# Reading a minibinder interface on a DUF4352 protein, change by change

The target is a DUF4352 domain-containing protein from Micrococcaceae: MEAAPEAAAPAVGVPFTADMGGGNTARITIISAEYTASVSAQSFAPASQNGGFLLLDVLWETEEGVTSSNPLYFDAKDAEGRKGEMYMFADGQLGSGEVLPGDKSRGFVAFDMAPGAATVTVTDPLLQAAARIEVGG

The starting design is a 76-residue minibinder: MSRYAYYFRRLIGDEERAERLYSKMDRLIRSGKLNAEEIAEEFDKIAADYPLSDSSRDMIRIMVLKMHLRYLEENR

In silico complex, binder last:
Amino acid sequence: MEAAPEAAAPAVGVPFTADMGGGNTARITIISAEYTASVSAQSFAPASQNGGFLLLDVLWETEEGVTSSNPLYFDAKDAEGRKGEMYMFADGQLGSGEVLPGDKSRGFVAFDMAPGAATVTVTDPLLQAAARIEVGG
Amino acid sequence: MSRYAYYFRRLIGDEERAERLYSKMDRLIRSGKLNAEEIAEEFDKIAADYPLSDSSRDMIRIMVLKMHLRYLEENR
């Protein structure tokens, strides 16, 4: 096995790995990425302040060791490099918790941000970049 | 109110406790004396006194680290 250029290959629908530290590696798939006006049916959920939401459908698995999913391990920047605002009111939000090998966690991660192309960064538990993927556009 | 202060309130479920935790962590961050690992360690010590689920604690921990990163970016 070559040392795959993990940072160069990630795409929507294609599994990629993220080094979570301590010998623990996640296997992550962005199942879909869409831009939508609403991500919550709840009346108290704030409306977008940027025209809508980038909504990611995330599958989180553990490749090596043990990892924990966390929706806050995801960051997004729009085409102008502005940080998307994390939005934690999405229905079906990705859970935070331990994912054992052979198990999986699936859910949504949402950002209140302008439409268009975006760069999604997955970080480790100390916010170091572990993977980047381009979505939208 | 900061978006993180708002989420602390939702995750902790007690406005007074949420404000205290937010204020303690904000003060530690703004002192400029701690790196990310030290901030995380201080959070772990302080949060032990709060009745948080493991999931809420994990999410708030990362919010604190994001607050620290924002501080560093604003003060570079």

The site is mostly hydrophobic. Binder helix 1 lies against a target loop carrying Met86, Met88 and Phe89. Binder helix 4 covers the target's short Pro71–Tyr73 helix and its Pro125–Leu127 loop, and forms salt bridges with target Asp75 and Lys83.

All structures and effects on binding here are computed predictions, not measurements. Each step changes the binder, working from the best design so far, which I call the current lead.

## Step 1: p.Tyr4Phe and p.Glu37Arg

Binder Tyr4, in helix 1, has no lasting target contact, while Glu37, in helix 3, rests on target Leu126. Against the starting design, the pair is predicted to give a better binder, and it becomes the current lead.

Phe4 now meets target Met86, and Arg37 only grazes target Leu126. Added nonpolar contact or the charge reversal could be responsible, and this step cannot separate them.

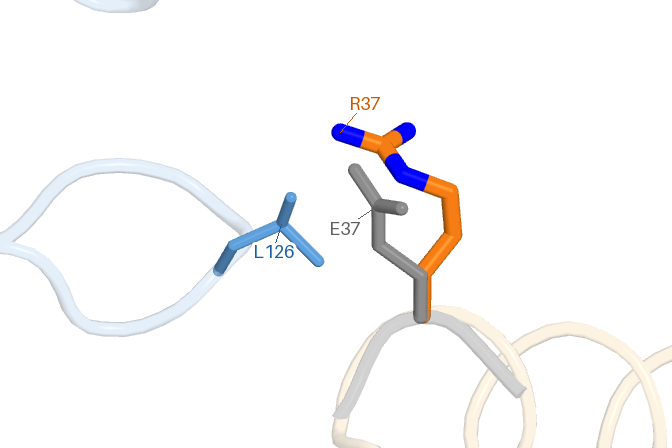
The p.Glu37Arg change beside target Leu126, with the old side chain gray, the new one orange and the target blue. Only one of the repeated predictions is pictured each time, with dashes for its possible hydrogen bonds; only those that persist from model to model count as bonds in the text.

## Step 2: p.Arg37Leu and p.Leu69Ile

Binder Arg37 skims target Leu126, and binder Leu69, in helix 4, lies against target Leu127. Introducing both changes lowers predicted affinity, so neither is kept.

Leu37 finds no regular partner, Ile69 still reaches target Leu127, and binder Arg10 loses target Phe44. The cost may come from the lost charge or from isoleucine, whose branching near the backbone suits helices less well.

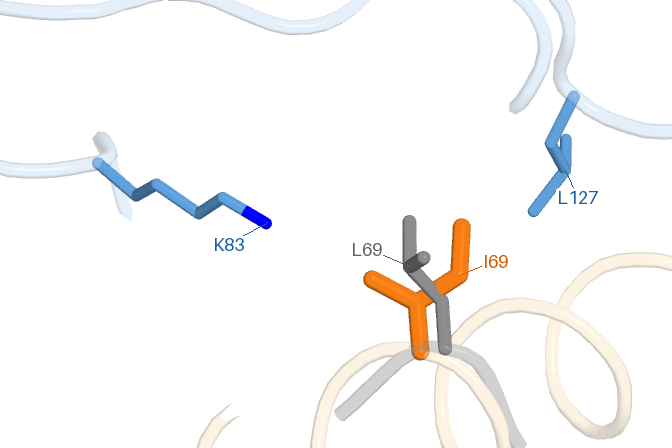
The p.Leu69Ile change near target Lys83 and Leu127.

## Step 3: p.Arg10Lys, p.Asp58Glu and p.Ile62Phe

Binder Arg10 lies on target Phe44 and Phe89. In helix 4, the Asp58 backbone hydrogen-bonds to target Asn70, and Ile62 nestles among target Leu72, Tyr73 and Pro125. For this trio, predicted binding goes down sharply, and the lead stands.

No reliable bound arrangement emerges. A phenyl ring may be too bulky for the space isoleucine fills, though the other changes could contribute.

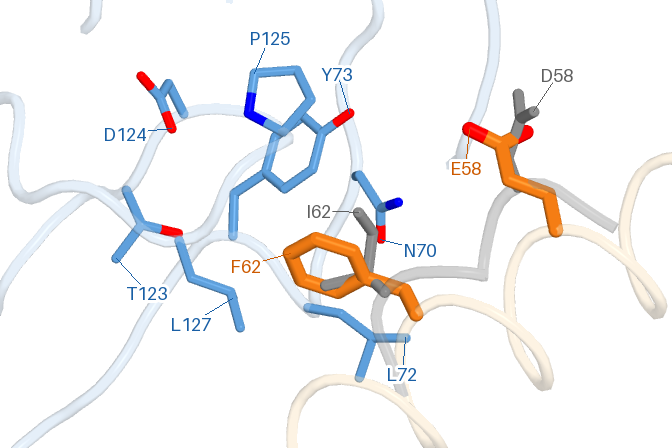
The p.Ile62Phe and p.Asp58Glu changes with target Asn70, Leu72, Tyr73 and Pro125.

## Step 4: p.Tyr7Ile and p.Met63Tyr

Binder Tyr7 touches target Met86, Met88 and Phe89 and hydrogen-bonds to that loop's backbone. Binder Met63 sits on target Leu72, Met86 and Met88. With both replaced, modelled binding comes out far weaker than for the current lead, and the variant is dropped.

Its placement is too uncertain to read contacts. Isoleucine cannot supply tyrosine's hydrogen bond, and a rigid ring at 63 may crowd the same patch.

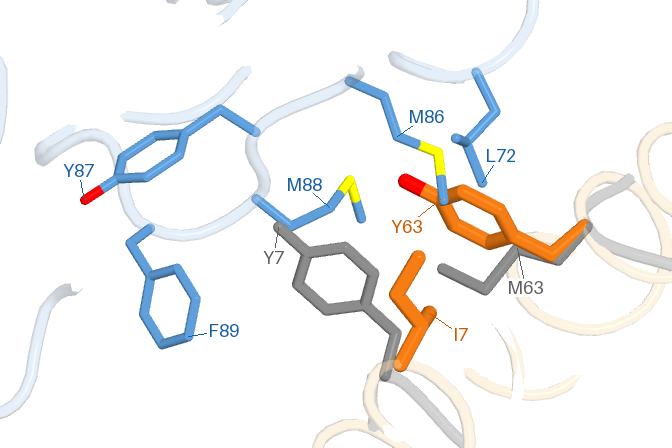
The p.Tyr7Ile and p.Met63Tyr changes, overlaid on the earlier design's pose, with target Leu72, Met86, Met88 and Phe89.

## Step 5: p.Tyr6Arg and p.Arg70Gln

Binder Tyr6 leans on target Phe89, while binder Arg70 has no consistent partner. This variant should bind about as well as the current lead, which stays.

Arg6 merely brushes target Phe44, Pro46 and Phe89. Binder Arg10 loses target Phe44, and binder Met63 loses target Met86. The ring at 6 therefore looks dispensable.

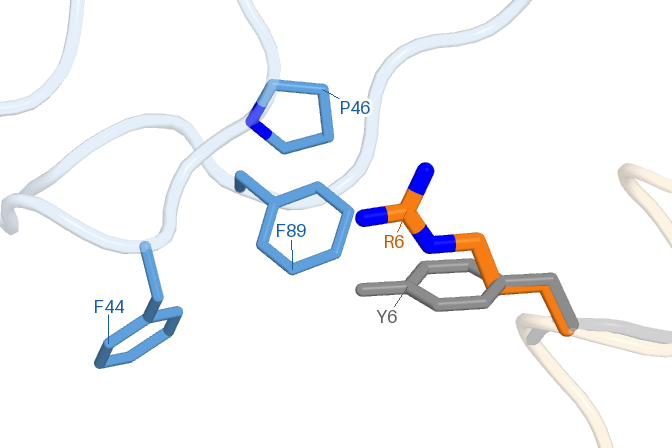
The p.Tyr6Arg change near target Phe44, Pro46 and Phe89.

## Step 6: p.Arg61Val and p.Leu65Ile

In binder helix 4, Arg61 just reaches target Pro125, and Leu65 covers target Leu126 and Leu127. Against the current lead, the pair is predicted to leave a much poorer binder and is discarded.

The complex cannot be modelled with confidence. Two β-branched residues a turn apart might strain the helix or fit badly against the target's leucines.

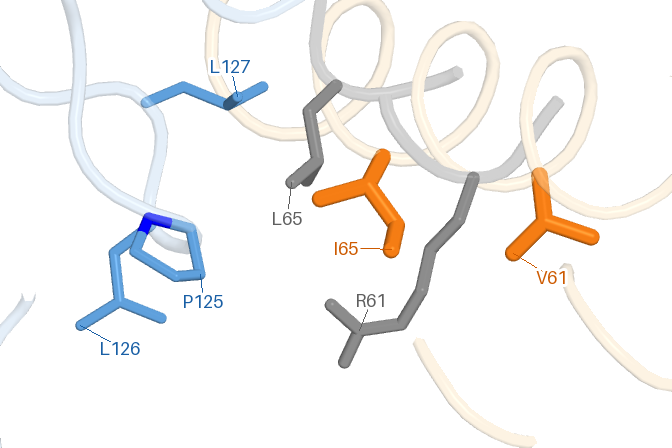
The p.Leu65Ile and p.Arg61Val changes facing target Pro125, Leu126 and Leu127.

## Step 7: p.Tyr7Phe and p.Arg37Thr

Binder Tyr7 hydrogen-bonds to the target Met88 backbone, and binder Arg37 lightly touches target Leu126. Introducing these changes greatly lowers predicted affinity, so the lead holds.

There is no trustworthy complex to inspect. Phenylalanine keeps the ring but lacks the hydroxyl, so I suspect the lost hydrogen bond. However, step 2 also removes Arg37 and also fares worse.

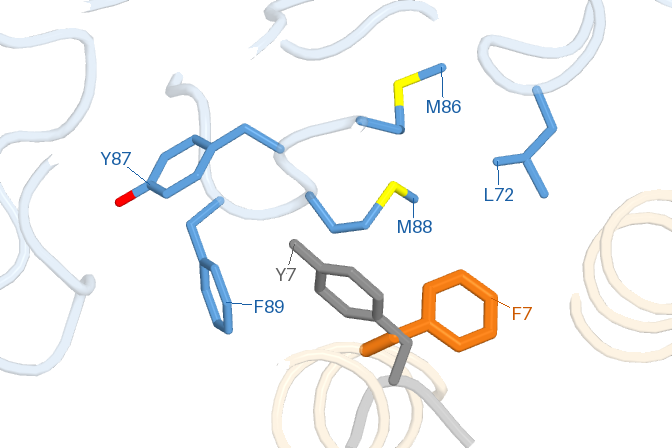
The p.Tyr7Phe change against target Met86, Met88 and Phe89.

## Step 8: p.Tyr6Arg and p.Tyr7Lys

Both binder tyrosines contact target Phe89, and Tyr7 also engages target Met86 and Met88. For this pair, computed binding falls steeply, and neither change is kept.

The binder has no dependable placement. Since p.Tyr6Arg is tolerated in step 5, Lys7 is the likely cause, putting a flexible, charged chain where a ring meets nonpolar surface.

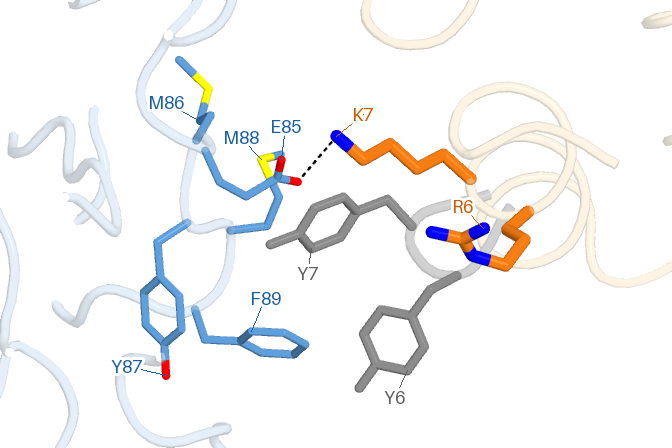
The p.Tyr7Lys and p.Tyr6Arg changes along target Glu85 to Phe89.

## Step 9: p.Arg3Leu and p.Tyr6Gly

In binder helix 1, Arg3 rests on target Glu85 and Tyr6 on target Phe89. With these changes, predicted binding comes out about equal to the current lead, which is retained.

Leu3 still meets target Glu85, Gly6 has no regular contact, and binder Arg10 loses target Phe44. Neither the charge at 3 nor the side chain at 6 seems essential.

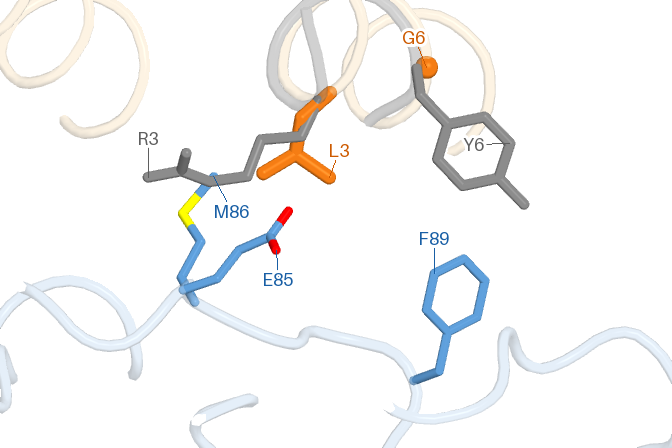
The p.Arg3Leu and p.Tyr6Gly changes near target Glu85, Met86 and Phe89.

## Step 10: p.Arg3Lys and p.Asp58Glu

Binder Arg3 contacts target Glu85, and binder Asp58 bonds through its backbone to target Asn70. The variant is expected to bind less tightly than the current lead and is set aside.

Lys3 hardly reaches target Glu85. Glu58 loses the hydrogen bond and only skims target Asn70 and Ser96, while binder Met59 leaves target Pro71. Given that position 3 tolerates leucine, the longer acid at 58 is the likelier problem.

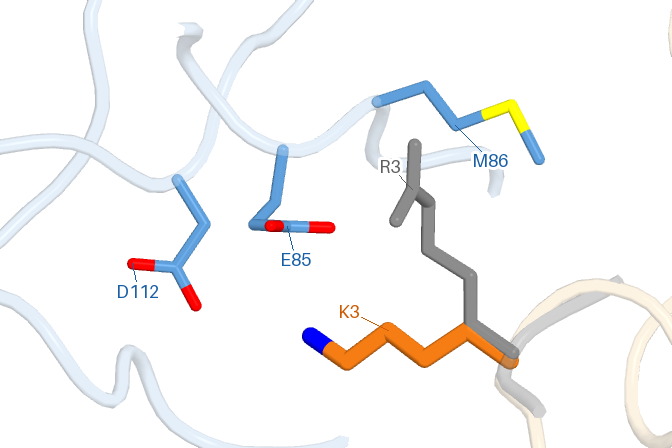
The p.Arg3Lys change with target Glu85, Met86 and Asp112.

## Step 11: p.Tyr7Glu, p.Asp58Tyr and p.Leu65Val

These binder positions contact the target's Met88 loop, Asn70 and Leu126–Leu127, respectively. Against the current lead, the trio is predicted to make a far poorer binder and goes no further.

No convincing complex forms, so blame is hard to assign. Glutamate at 7 would bring charge onto a greasy patch, and valine at 65 would have less reach than leucine.

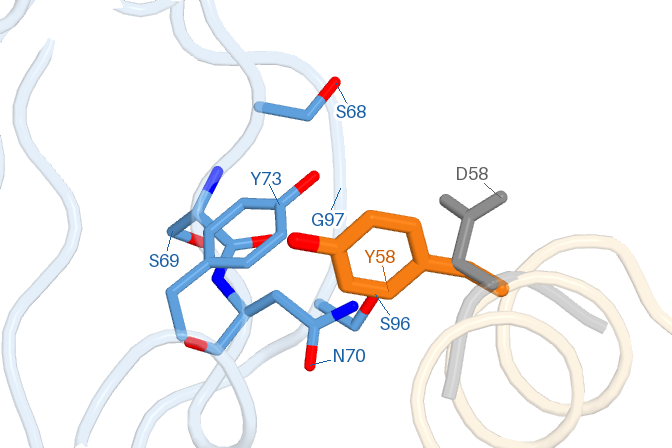
The p.Asp58Tyr change, overlaid on the earlier design's pose, near target Asn70, Tyr73 and Ser96.

## Step 12: p.Arg10Tyr, p.Pro51Gly and p.Met63Leu

Binder Arg10 touches target Phe44 and Phe89, Pro51 sits in a binder loop without lasting target contact, and binder Met63 meets target Leu72, Met86 and Met88. Introducing the three changes raises predicted affinity, and all carry forward into the new lead.

Tyr10 contacts both target phenylalanines, and Leu63 keeps target Leu72 and Met86. Binder Leu11 picks up target Met88. Binder Ser55 trades its bond to the backbone of target Ser96 for backbone and side-chain hydrogen bonds to that residue, which binder Met59 stops touching. Aromatic packing at 10 is a plausible gain, but no change is isolated.

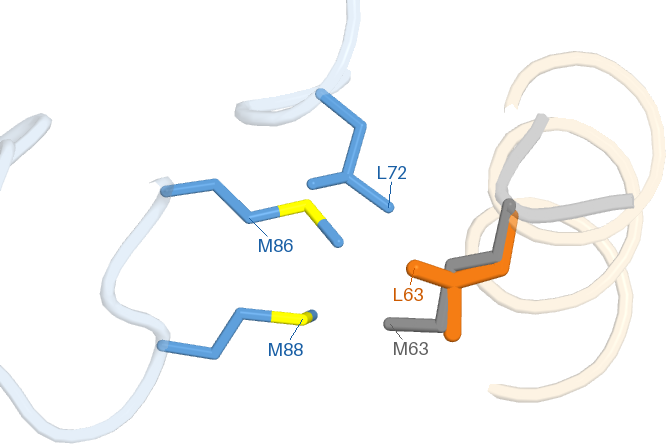
The p.Met63Leu change among target Leu72, Met86 and Met88.

## Step 13: p.Asp14Ser, p.Met59Leu and p.Arg70Gln

Of these binder residues, only Met59 consistently touches the target, at Pro71, Leu72 and Met88. Here predicted binding stays put, as does the lead.

Leu59 keeps those partners and adds target Ser96, while binder Leu69 loses target Leu127. Either nonpolar side chain appears to serve at 59.

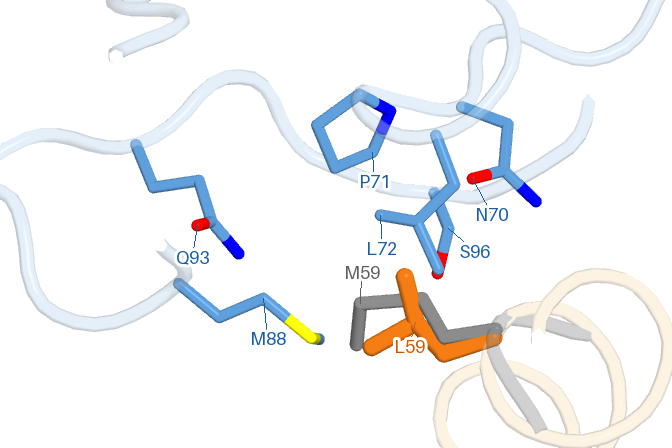
The p.Met59Leu change with target Pro71, Leu72, Met88 and Ser96.

## Step 14: p.Tyr6Leu and p.Leu63Val

Binder Tyr6 sits on target Phe89, and binder Leu63 on target Leu72 and Met86. With both changed, modelled binding comes out weaker than for the current lead, which remains.

Leu6 holds its contact, but Val63 loses target Met86 and scarcely reaches target Leu72. Binder Tyr7 also loses its bond to the target Met88 backbone. As position 6 is forgiving, valine is probably too short for 63.

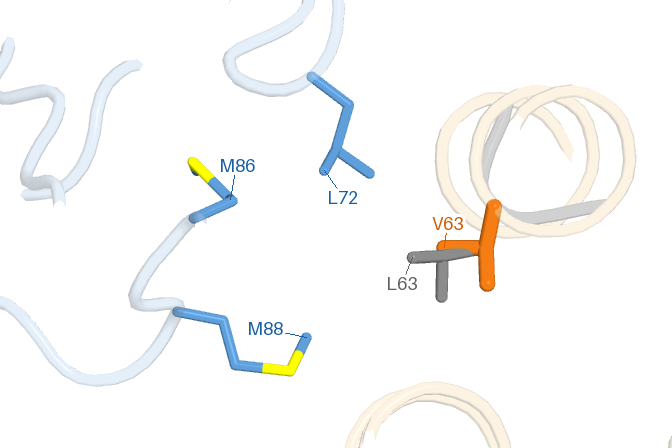
The p.Leu63Val change facing target Leu72, Met86 and Met88.

## Step 15: p.Phe4Tyr and p.Asp49Gly

Binder Phe4 contacts target Met86, while Asp49, in binder helix 3, has no regular partner on the target. The variant is expected to bind about as well as the current lead and does not replace it.

Tyr4 also contacts target Met86, so either ring seems adequate. That hints that p.Glu37Arg matters in step 1, although the surrounding sequence now differs.

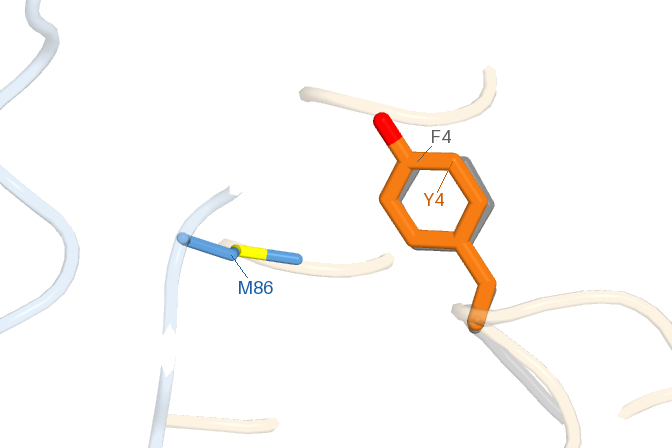
The p.Phe4Tyr change beside target Met86.

## Step 16: p.Met1Glu, p.Asp58Ala and p.Met59Leu

Binder Met1 makes no lasting contact, Asp58 bonds to target Asn70, and Met59 covers target Pro71, Leu72 and Met88. Against the current lead, the trio is predicted to leave binding essentially unchanged and is not adopted.

Glu1 stays unengaged, and Leu59 behaves as in step 13, with binder Leu69 again losing target Leu127. Ala58 preserves the backbone hydrogen bond, suggesting that the acid is unnecessary.

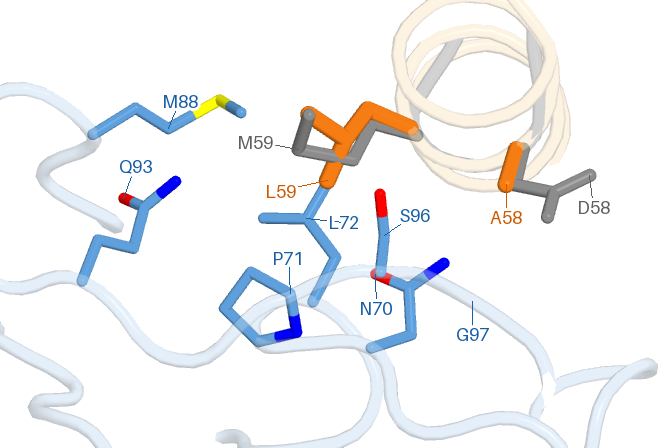
The p.Met59Leu and p.Asp58Ala changes near target Asn70, Pro71, Leu72, Met88 and Ser96.

## Step 17: p.Tyr6Gln, p.Leu11Ala and p.Asp58Ser

These binder residues contact target Phe89, Met88 and Asn70, respectively. Introducing the changes lowers computed affinity, so the lead stands.

Gln6 and Ser58 keep their contacts, but Ala11 only grazes target Met88. That methionine also loses binder Met59 while gaining binder Leu63. Thinner cover from position 11 is my best guess at the cause.

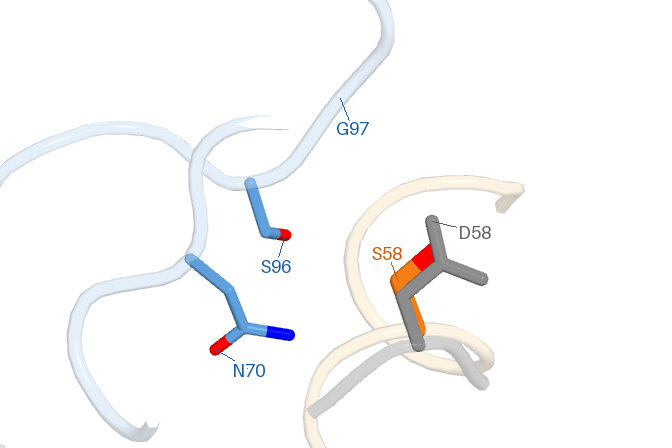
The p.Asp58Ser change with target Asn70, Ser96 and Gly97.

## Step 18: p.Tyr6Leu, p.Tyr10Phe and p.Lys66Tyr

Binder Tyr6 and Tyr10 share target Phe89, with Tyr10 also on target Phe44. Binder Lys66 lies along target Leu72, Met86 and Leu127, hydrogen-bonds to the Leu72 backbone and forms a salt bridge with target Asp75. For this set, predicted binding drops a long way, and nothing is kept.

Leu6 and Phe10 retain their partners. Tyr66 keeps only target Met86 and Leu127, losing both polar links, which probably explains much of the drop. Binder Phe4 also leaves target Met86, and binder Ser55 loses its bonds to target Ser96.

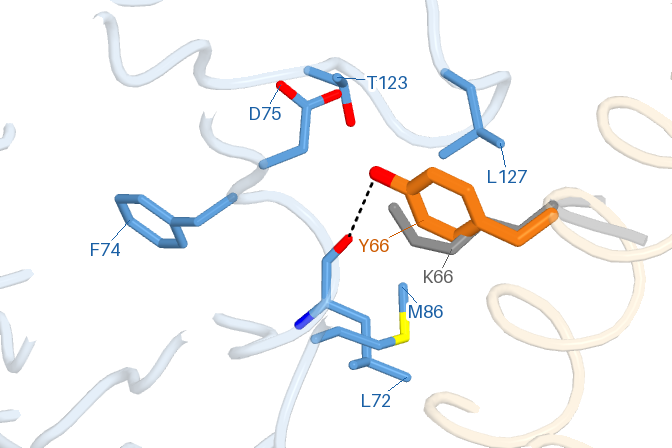
The p.Lys66Tyr change among target Leu72, Asp75, Met86 and Leu127.

## Step 19: p.Leu11Asp and p.Arg61Tyr

Binder Leu11 rests on target Met88, and binder Arg61 brushes target Pro125. With these changes, predicted binding comes out far weaker than for the current lead, and the variant is dropped.

Its bound position is unresolved. A carboxylate against methionine would be unfavorable, which fits the reading of step 17, but Tyr61 could also contribute.

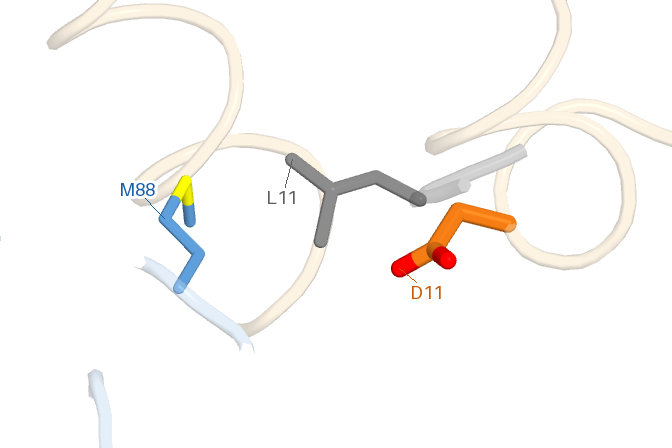
The p.Leu11Asp change, overlaid on the earlier design's pose, beside target Met88.

## What this target wants from a binder

The best design overall comes from step 12 and carries p.Tyr4Phe, p.Arg10Tyr, p.Glu37Arg, p.Pro51Gly and p.Met63Leu. Its interface is confidently modelled, and it is predicted to bind better than the start.

Its sequence is: MSRFAYYFRYLIGDEERAERLYSKMDRLIRSGKLNAREIAEEFDKIAADYGLSDSSRDMIRILVLKMHLRYLEENR

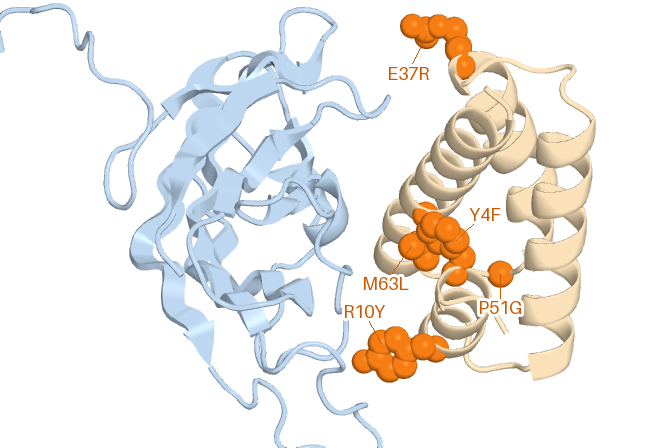
The final complex, with the target pale blue, the binder pale orange and side chains that differ from the start as orange spheres.

Because the changes come in groups, preferences at single positions are inferences. On binder helix 1, the predictions favor tyrosine at 7, which both covers the target's methionine loop and hydrogen-bonds to its backbone. Every variant replacing it fares far worse. They also favor an aromatic ring at 10 against target Phe44 and Phe89, and leucine at 11 over target Met88.

On binder helix 4, they favor an aliphatic face: methionine or leucine at 59, isoleucine at 62, and leucines at 63 and 65, spanning target Leu72 and the Pro125–Leu127 loop. Lysine suits 66, combining a nonpolar stem with a charged tip for target Asp75. Binder Ser55 and Glu73 add polar links to target Ser96 and Lys83, though neither is varied here.

Binder positions 3 and 6 look permissive, 4 accepts phenylalanine or tyrosine, and 58 accepts alanine. The predictions argue against charge at 7 or 11, bulky rings at 62, 63 or 66, and shortened side chains at 11 or 63. They also disfavor β-branching at 65, larger residues at 58 and, less clearly, giving up arginine at 37 or 61.